Mutational analysis of a minibinder against a bacterial STAS/SEC14 domain-containing protein

The site on this bacterial STAS/SEC14 domain-containing protein posed a mixed chemical problem: a binder had to cover exposed hydrophobic side chains while accommodating the acidic and basic residues around them. All structures and outcomes described here are computed predictions, unverified by experiment.

Target sequence: MERVYFTEYKGKKLLYIDMSKCSAEEMFAVIANAREIIRNQPEASVFSLTDVTDAWFDPEVIDAMKEFVAGDKPYVVAAAVVGVTGRVMKLFGRRLVLFDTIEQAKEWLADR

Starting 70-residue minibinder: NLDEEFTLDEARSELFSLLVEELNERSPLSNKEINDYSIGNAADSFDDKDEDKKYTLKEIKEKKEEILSQ

Here is the predicted structure of the unmutated complex.
């Protein structure tokens, strides 16, 4: 799937999750796809980068995002997010780290 | 159940939902404007300093009314 795929940066395998410009329905589809991919990984093995720039956030999407983040806990070592403000991040939960740019997020993830 | 207890994160999510629901029913604002307004107010409500504090549904609804009275 073009929105959710593994990529490599400085020798580190990263799961890229592209939620940019998603409608609510696209968000649910990306979440379902990402969950499937992550569940098939070894525990404590996933480094994810999620881009939510211009994504649609209504209450149903926020609830789905929170559930997704909670369900990832056994698999994800570090999760970086770009594309939202610190205010919006308060609704996602506390396990995510926000960056201004994809490049900054990739650098942080590579150093984990 | 007005006595139902919510954690901080749950209270913000509930407040967001309540604000969107009411504004969709009575406001001329666009869906985007409603969501942006509601997210901001939900994120800014409730003090981050006491992570163990629980909030009742009653308190959350009172916060909603406070916000909408502005």

The target presented nonpolar W56, F57, P59, I62, V88 and L91, acidic D58 and D63, and basic K66, R87, K90 and R94. The binder's first helix laid F16, S17 and V20 against P59, while its second helix and the following loop ran from target W56 to R94. Each step mutated the current lead, initially the starting design, and was compared with it. Below, residues numbered up to 51 belong to the binder, and higher numbers to the target.

Step 1. Relative to the starting design, N35→K + E51→W greatly weakened the predicted association. N35, in the second helix, had rested against target W56 and D58, and the loop residue E51 had formed a salt bridge with R94. Tryptophan could not preserve that charge pair, but the variant had no reliable placement, and neither mutation could be singled out.

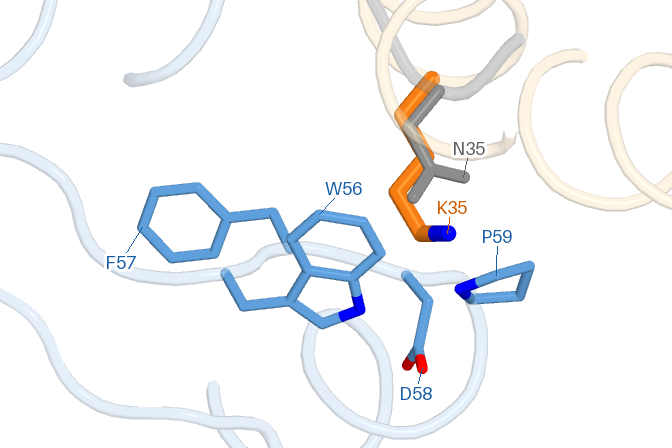
N35→K beside target W56, F57, D58 and P59, with the old side chain gray, the new one orange and target residues blue. Only one of the repeated predictions is pictured each time, with dashes for its possible hydrogen bonds; the description keeps to bonds found in a majority of the models.

Step 2. Applied to the current lead, K32→F was predicted to disfavor binding strongly. K32, in the second helix, had only grazed target W56. An aromatic neighbor can suit tryptophan, yet no dependable complex emerged. The faint original contact did not explain so large a loss.

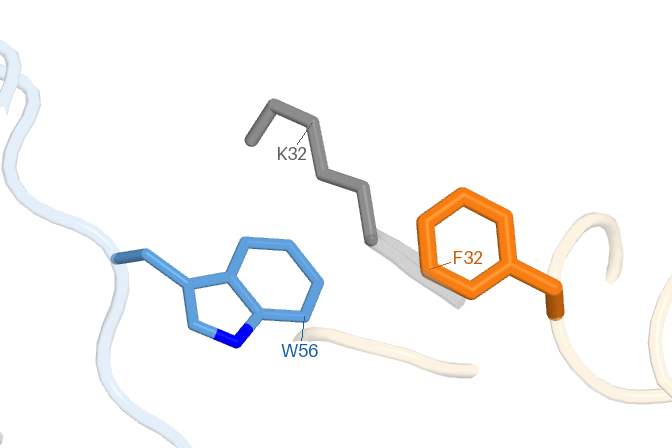
K32→F near target W56, superimposed on the lead's pose.

Step 3. Following P28→K + N31→S, the target was expected to be bound better than by the current lead. Loop position 28 made no persistent target contact with either residue, and the smaller S31 lay against target W56 as N31 had. The contacts left the gain unexplained. Both mutations were carried forward.

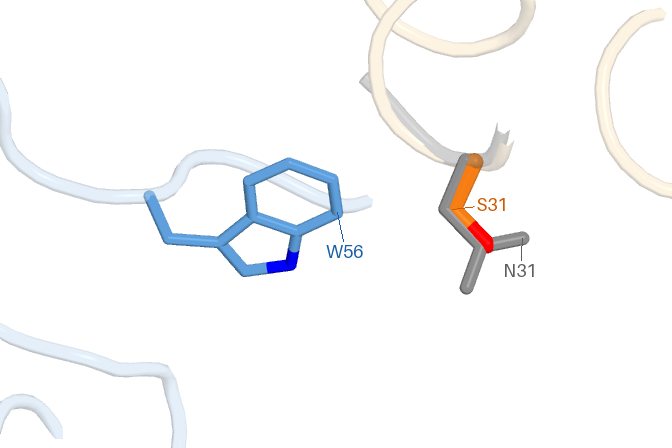
N31→S beside target W56.

Step 4. The mutant K32→M + N35→L was classified as affinity-reducing in the prediction. M32 made fuller contact with target W56 than lysine had, and L35 kept the asparagine's contacts with W56 and D58. Added hydrophobic surface around the tryptophan was thus not sufficient for a gain, although the cause of the loss was unclear.

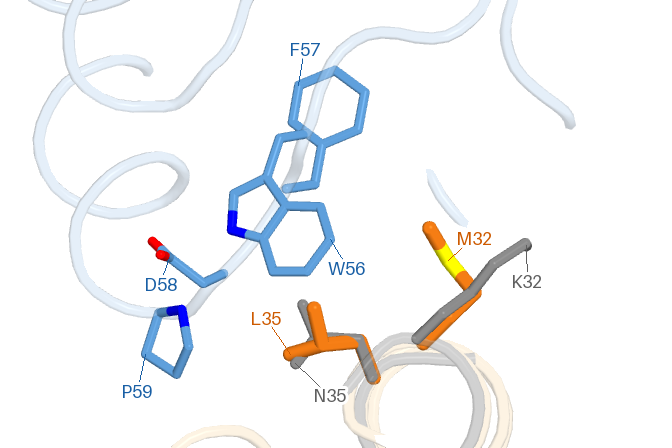
K32→M + N35→L near target W56, F57, D58 and P59.

Step 5. The V20→D + I39→L variant, modelled with the target, appeared to be a far weaker binder. V20 had sat against target P59, and I39 had lightly touched F57, V88 and L91. No credible pose remained. Placing a carboxylate against proline may have been costly, but reshaping position 39 could also have contributed.

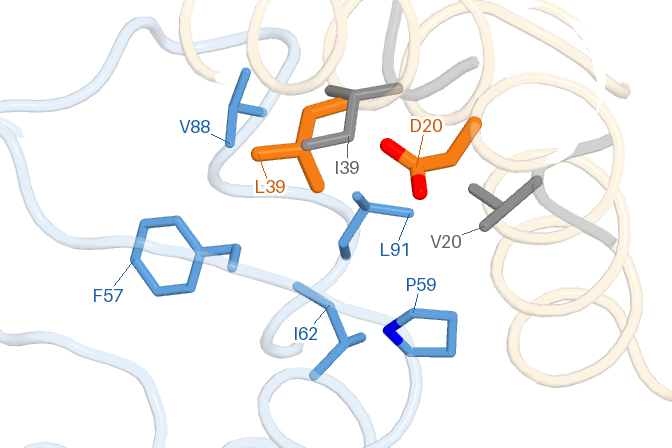
V20→D + I39→L near target F57, P59, I62, V88 and L91.

Step 6. Relative to the current lead, R12→L + S17→H + E51→A sharply weakened the modelled association. Leucine removed a positive charge close to target K90, histidine added bulk at P59, and alanine removed the partner of R94. Any relief of charge repulsion was evidently outweighed, and the binder could not be positioned with confidence.

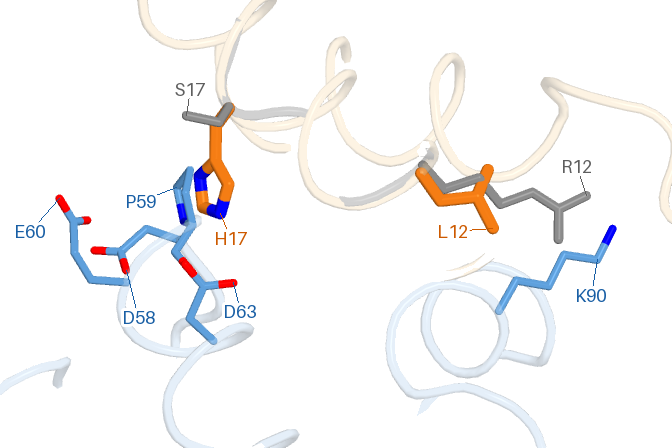
R12→L + S17→H near target D58, P59, E60, D63 and K90, superimposed on the lead's pose.

Step 7. Applied to the current lead, D9→N + S13→D was predicted to disfavor binding heavily. Both first-helix residues had engaged target K66, D9 through a salt bridge and S13 through a hydrogen bond. Moving the negative charge one helical turn left the complex poorly defined, suggesting that K66 required more than an acid somewhere nearby.

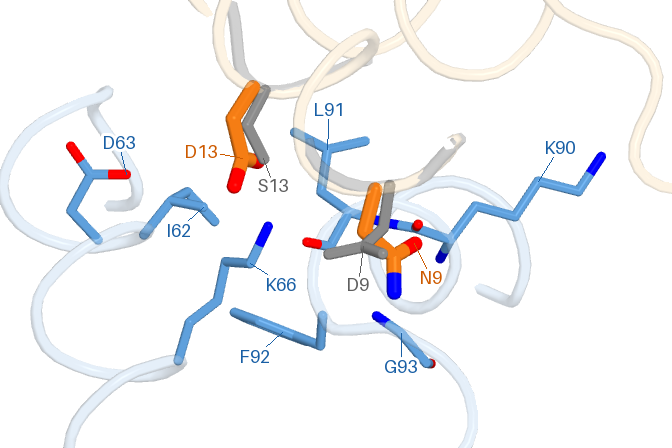
D9→N + S13→D near target K66, L91 and their neighbors, superimposed on the lead's pose.

Step 8. Following R12→K + D44→H + E51→D, the target was expected to be bound much worse. The mutations changed the basic group beside target K90, removed the acid paired with R87 and shortened the acid paired with R94. With no trustworthy pose, their effects could not be separated.

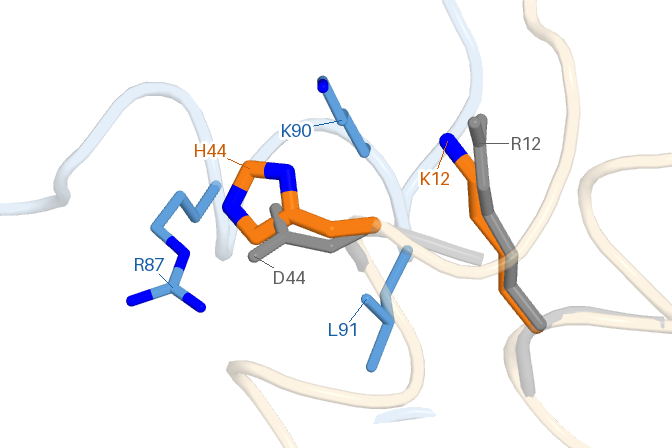
R12→K + D44→H near target R87, K90 and L91, superimposed on the lead's pose.

Step 9. The mutant F16→M + D48→Y was classified as strongly affinity-reducing in the prediction, and its docking was uncertain. F16 had spanned target D58, P59, I62 and L91, while the loop residue D48 had paired with K90. Flexible methionine may have filled that patch less well than a rigid ring, but the salt bridge was removed simultaneously.

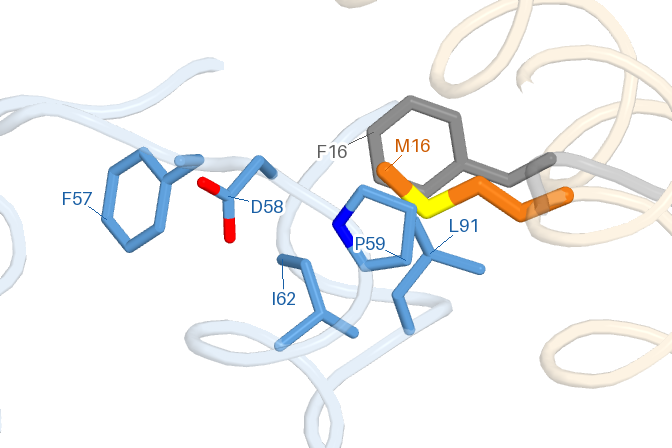
F16→M near target F57, D58, P59, I62 and L91.

Step 10. The S17→A + N24→K + Y37→F variant, modelled with the target, appeared to be a stronger binder. A17 retained the contact with target P59, whereas positions 24 and 37 had no lasting target contact before or after. Alanine favors helices and offers a nonpolar face to proline, which may have helped, though its contribution was not isolated. All three mutations were carried forward.

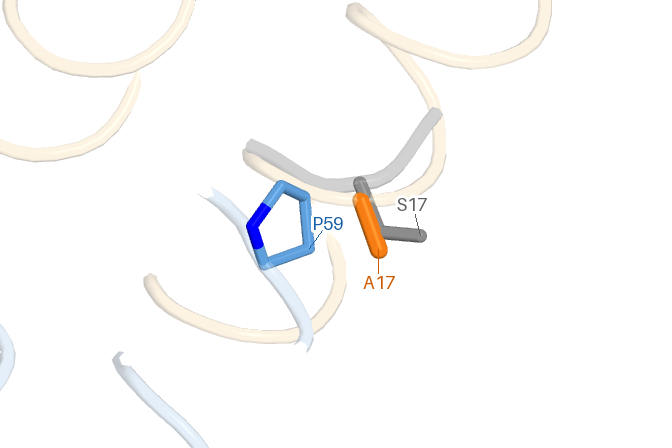
S17→A beside target P59.

Step 11. Relative to the current lead, T7→E + L8→V strengthened the predicted association. Neither position, at the start of the first helix, steadily touched the target before or after. Nearby, however, D9 gained contact with target F92 and a salt bridge with R95, and E10 paired with K66. In the second helix, I39 lost contact with L91, and the G40 backbone lost its hydrogen bond to R87. The benefit was probably indirect, through a shift in how the binder sat. Both mutations were retained.

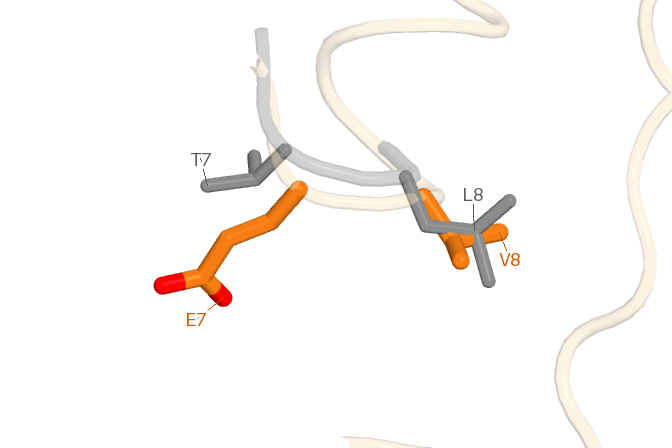
T7→E + L8→V, with no target residue close enough to be drawn.

Step 12. Applied to the current lead, D9→A + S13→R was predicted to disfavor binding severely. D9 had paired with target K66 and R95 and lain against F92 and G93, while S13 had hydrogen-bonded to K66 and the L91 backbone. Removing an acid and adding a bulky cation plausibly clashed with this basic region, and no reliable complex was obtained.

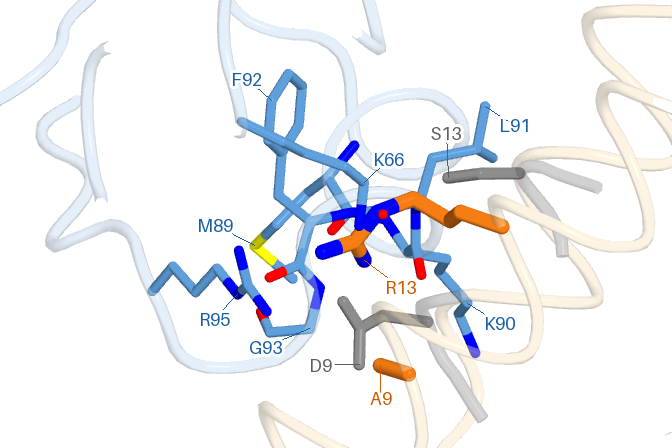
D9→A + S13→R near target K66, L91, F92, G93 and R95, superimposed on the lead's pose.

Step 13. Following R12→K alone, the target was expected to be bound far worse. R12 had lain against target K90 and L91 despite sharing the charge of K90, whereas K12 kept only the L91 contact. D9 also lost F92, G93 and R95, gaining a salt bridge with R94 and a backbone hydrogen bond to K66, and S31 regained contact with W56. Because charge was conserved, arginine's reach and flat guanidinium group probably mattered. This mutation might also have accounted for the loss in step 8.

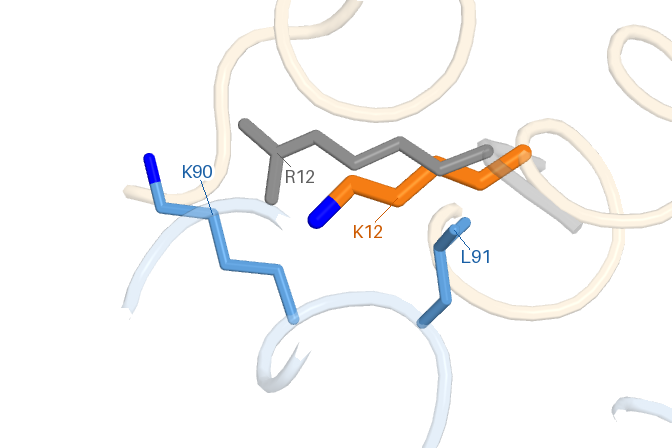
R12→K beside target K90 and L91.

Step 14. The mutant E10→K + K32→F + D44→E was classified as strongly affinity-reducing in the prediction, with no settled pose. E10 had formed salt bridges with target K66 and R95, so lysine would have been expected to repel both. However, K32→F near W56 had already been unfavorable alone, and the acid paired with R87 was also lengthened, so the charge reversal could not be held solely responsible.

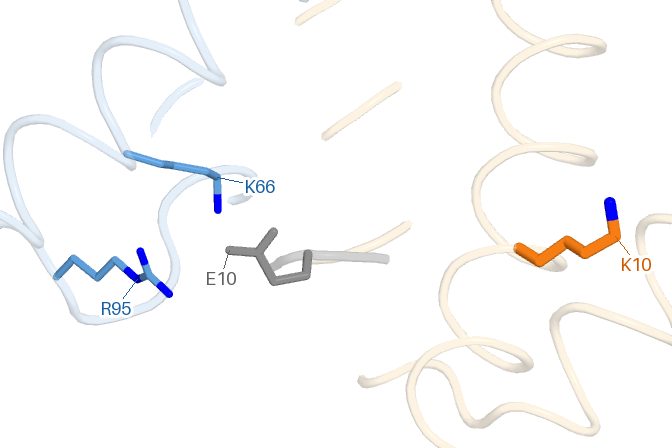
E10→K near target K66 and R95, superimposed on the lead's pose.

Step 15. The F16→W + A17→F + V20→A variant appeared in modelling to be a much weaker binder. All three positions had touched target P59, with F16 also reaching D58, I62 and L91. Enlarging two side chains and trimming the third gave no convincing complex, suggesting that this patch required a matching shape as well as hydrophobicity.

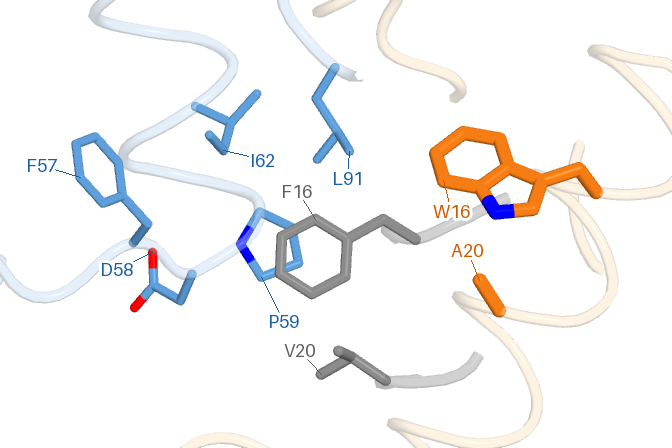
F16→W + V20→A near target F57, D58, P59, I62 and L91, superimposed on the lead's pose.

Step 16. Relative to the current lead, N35→I strengthened the predicted association. I35 kept the contacts with target W56 and D58 but gave up the asparagine's hydrogen bond to the F57 backbone. Elsewhere, R12 gained a hydrogen bond to the K90 backbone, S13 settled against K66 and S31 against W56, while D9 and E10 lost their salt bridges with R95. A nonpolar, β-branched side chain may have fitted well beside the tryptophan. Lysine and leucine had been tried only alongside other mutations, preventing a direct comparison. N35→I was carried forward.

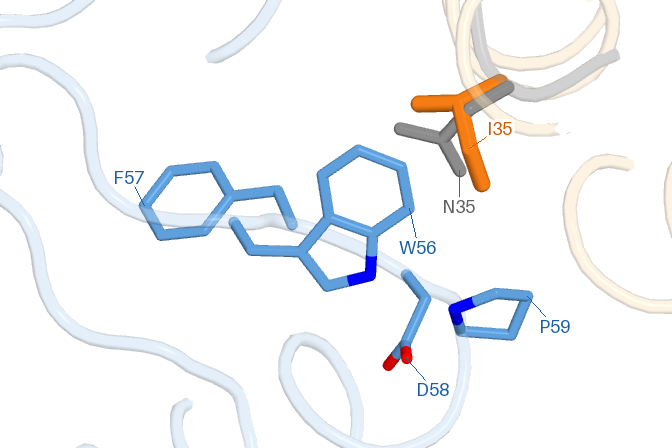
N35→I beside target W56, F57, D58 and P59.

Step 17. Applied to the current lead, R12→E + I39→A was predicted to disfavor binding strongly, and the binder's placement became uncertain. Glutamate offered a charge complementary to target K90 but could not donate arginine's hydrogen bond to its backbone. Alanine removed most of the side chain that had covered V88 and L91. Either change could have been responsible.

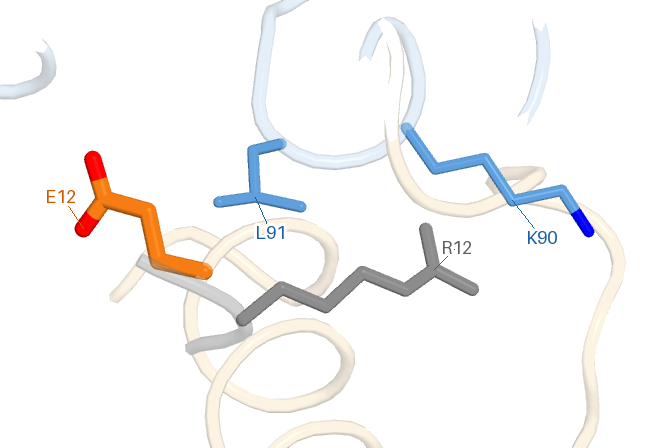
R12→E near target K90 and L91, superimposed on the lead's pose.

Step 18. Following D44→E, the target was expected to be bound about as well as by the current lead. The longer acid lost the salt bridge with target R87 and found no stable partner. The R12–K90 and G40–R87 hydrogen bonds and the S13 packing against K66 also disappeared. In possible compensation, D9 regained R95, and S13 hydrogen-bonded to K66 and the L91 backbone. The mutation was not retained.

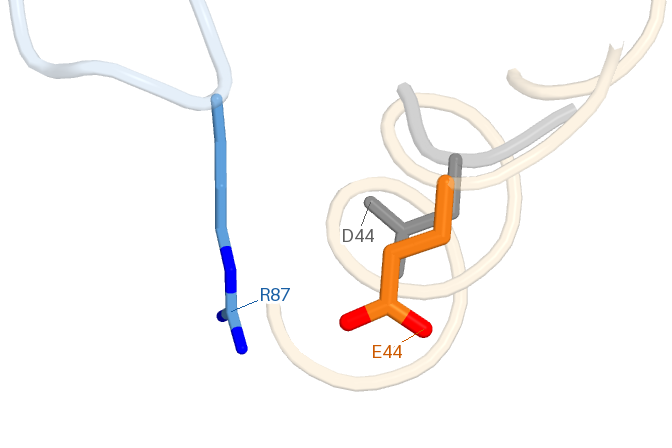
D44→E near target R87.

The best design overall was that of step 16, carrying T7→E + L8→V + S17→A + N24→K + P28→K + N31→S + N35→I + Y37→F. Its interface was modelled with confidence, and it was predicted to bind far better than the starting design.

Final sequence: NLDEEFEVDEARSELFALLVEELKERSKLSSKEIIDFSIGNAADSFDDKDEDKKYTLKEIKEKKEEILSQ

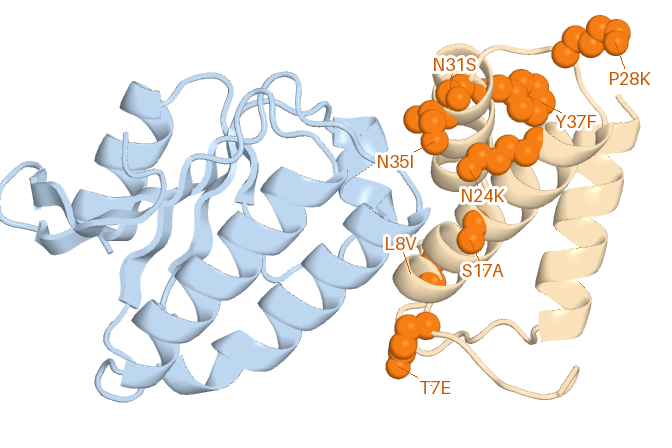
The whole final complex, with the target pale blue, the binder pale orange and side chains differing from the start shown as orange spheres.

The predictions favored a closely fitted nonpolar center: binder F16 across target P59, I62 and L91, compact A17 and V20 against P59, I35 and small S31 at W56, and I39 on V88 and L91. Around it, they favored an acid at position 9 for K66, a small polar residue at 13, and arginine at 12 against K90 and L91, despite the neighboring positive charge. E51 paired with R94 and D44 with R87, although the latter bridge could be lost without a net predicted cost. Single mutations most clearly supported isoleucine at 35 and argued against lysine at 12 and phenylalanine at 32. Combined mutations suggested, less firmly, avoiding bulk or charge against P59 and new cations facing K66. Positions outside the interface also merited attention, since mutations at 7 and 8 improved predicted binding without steadily touching the target.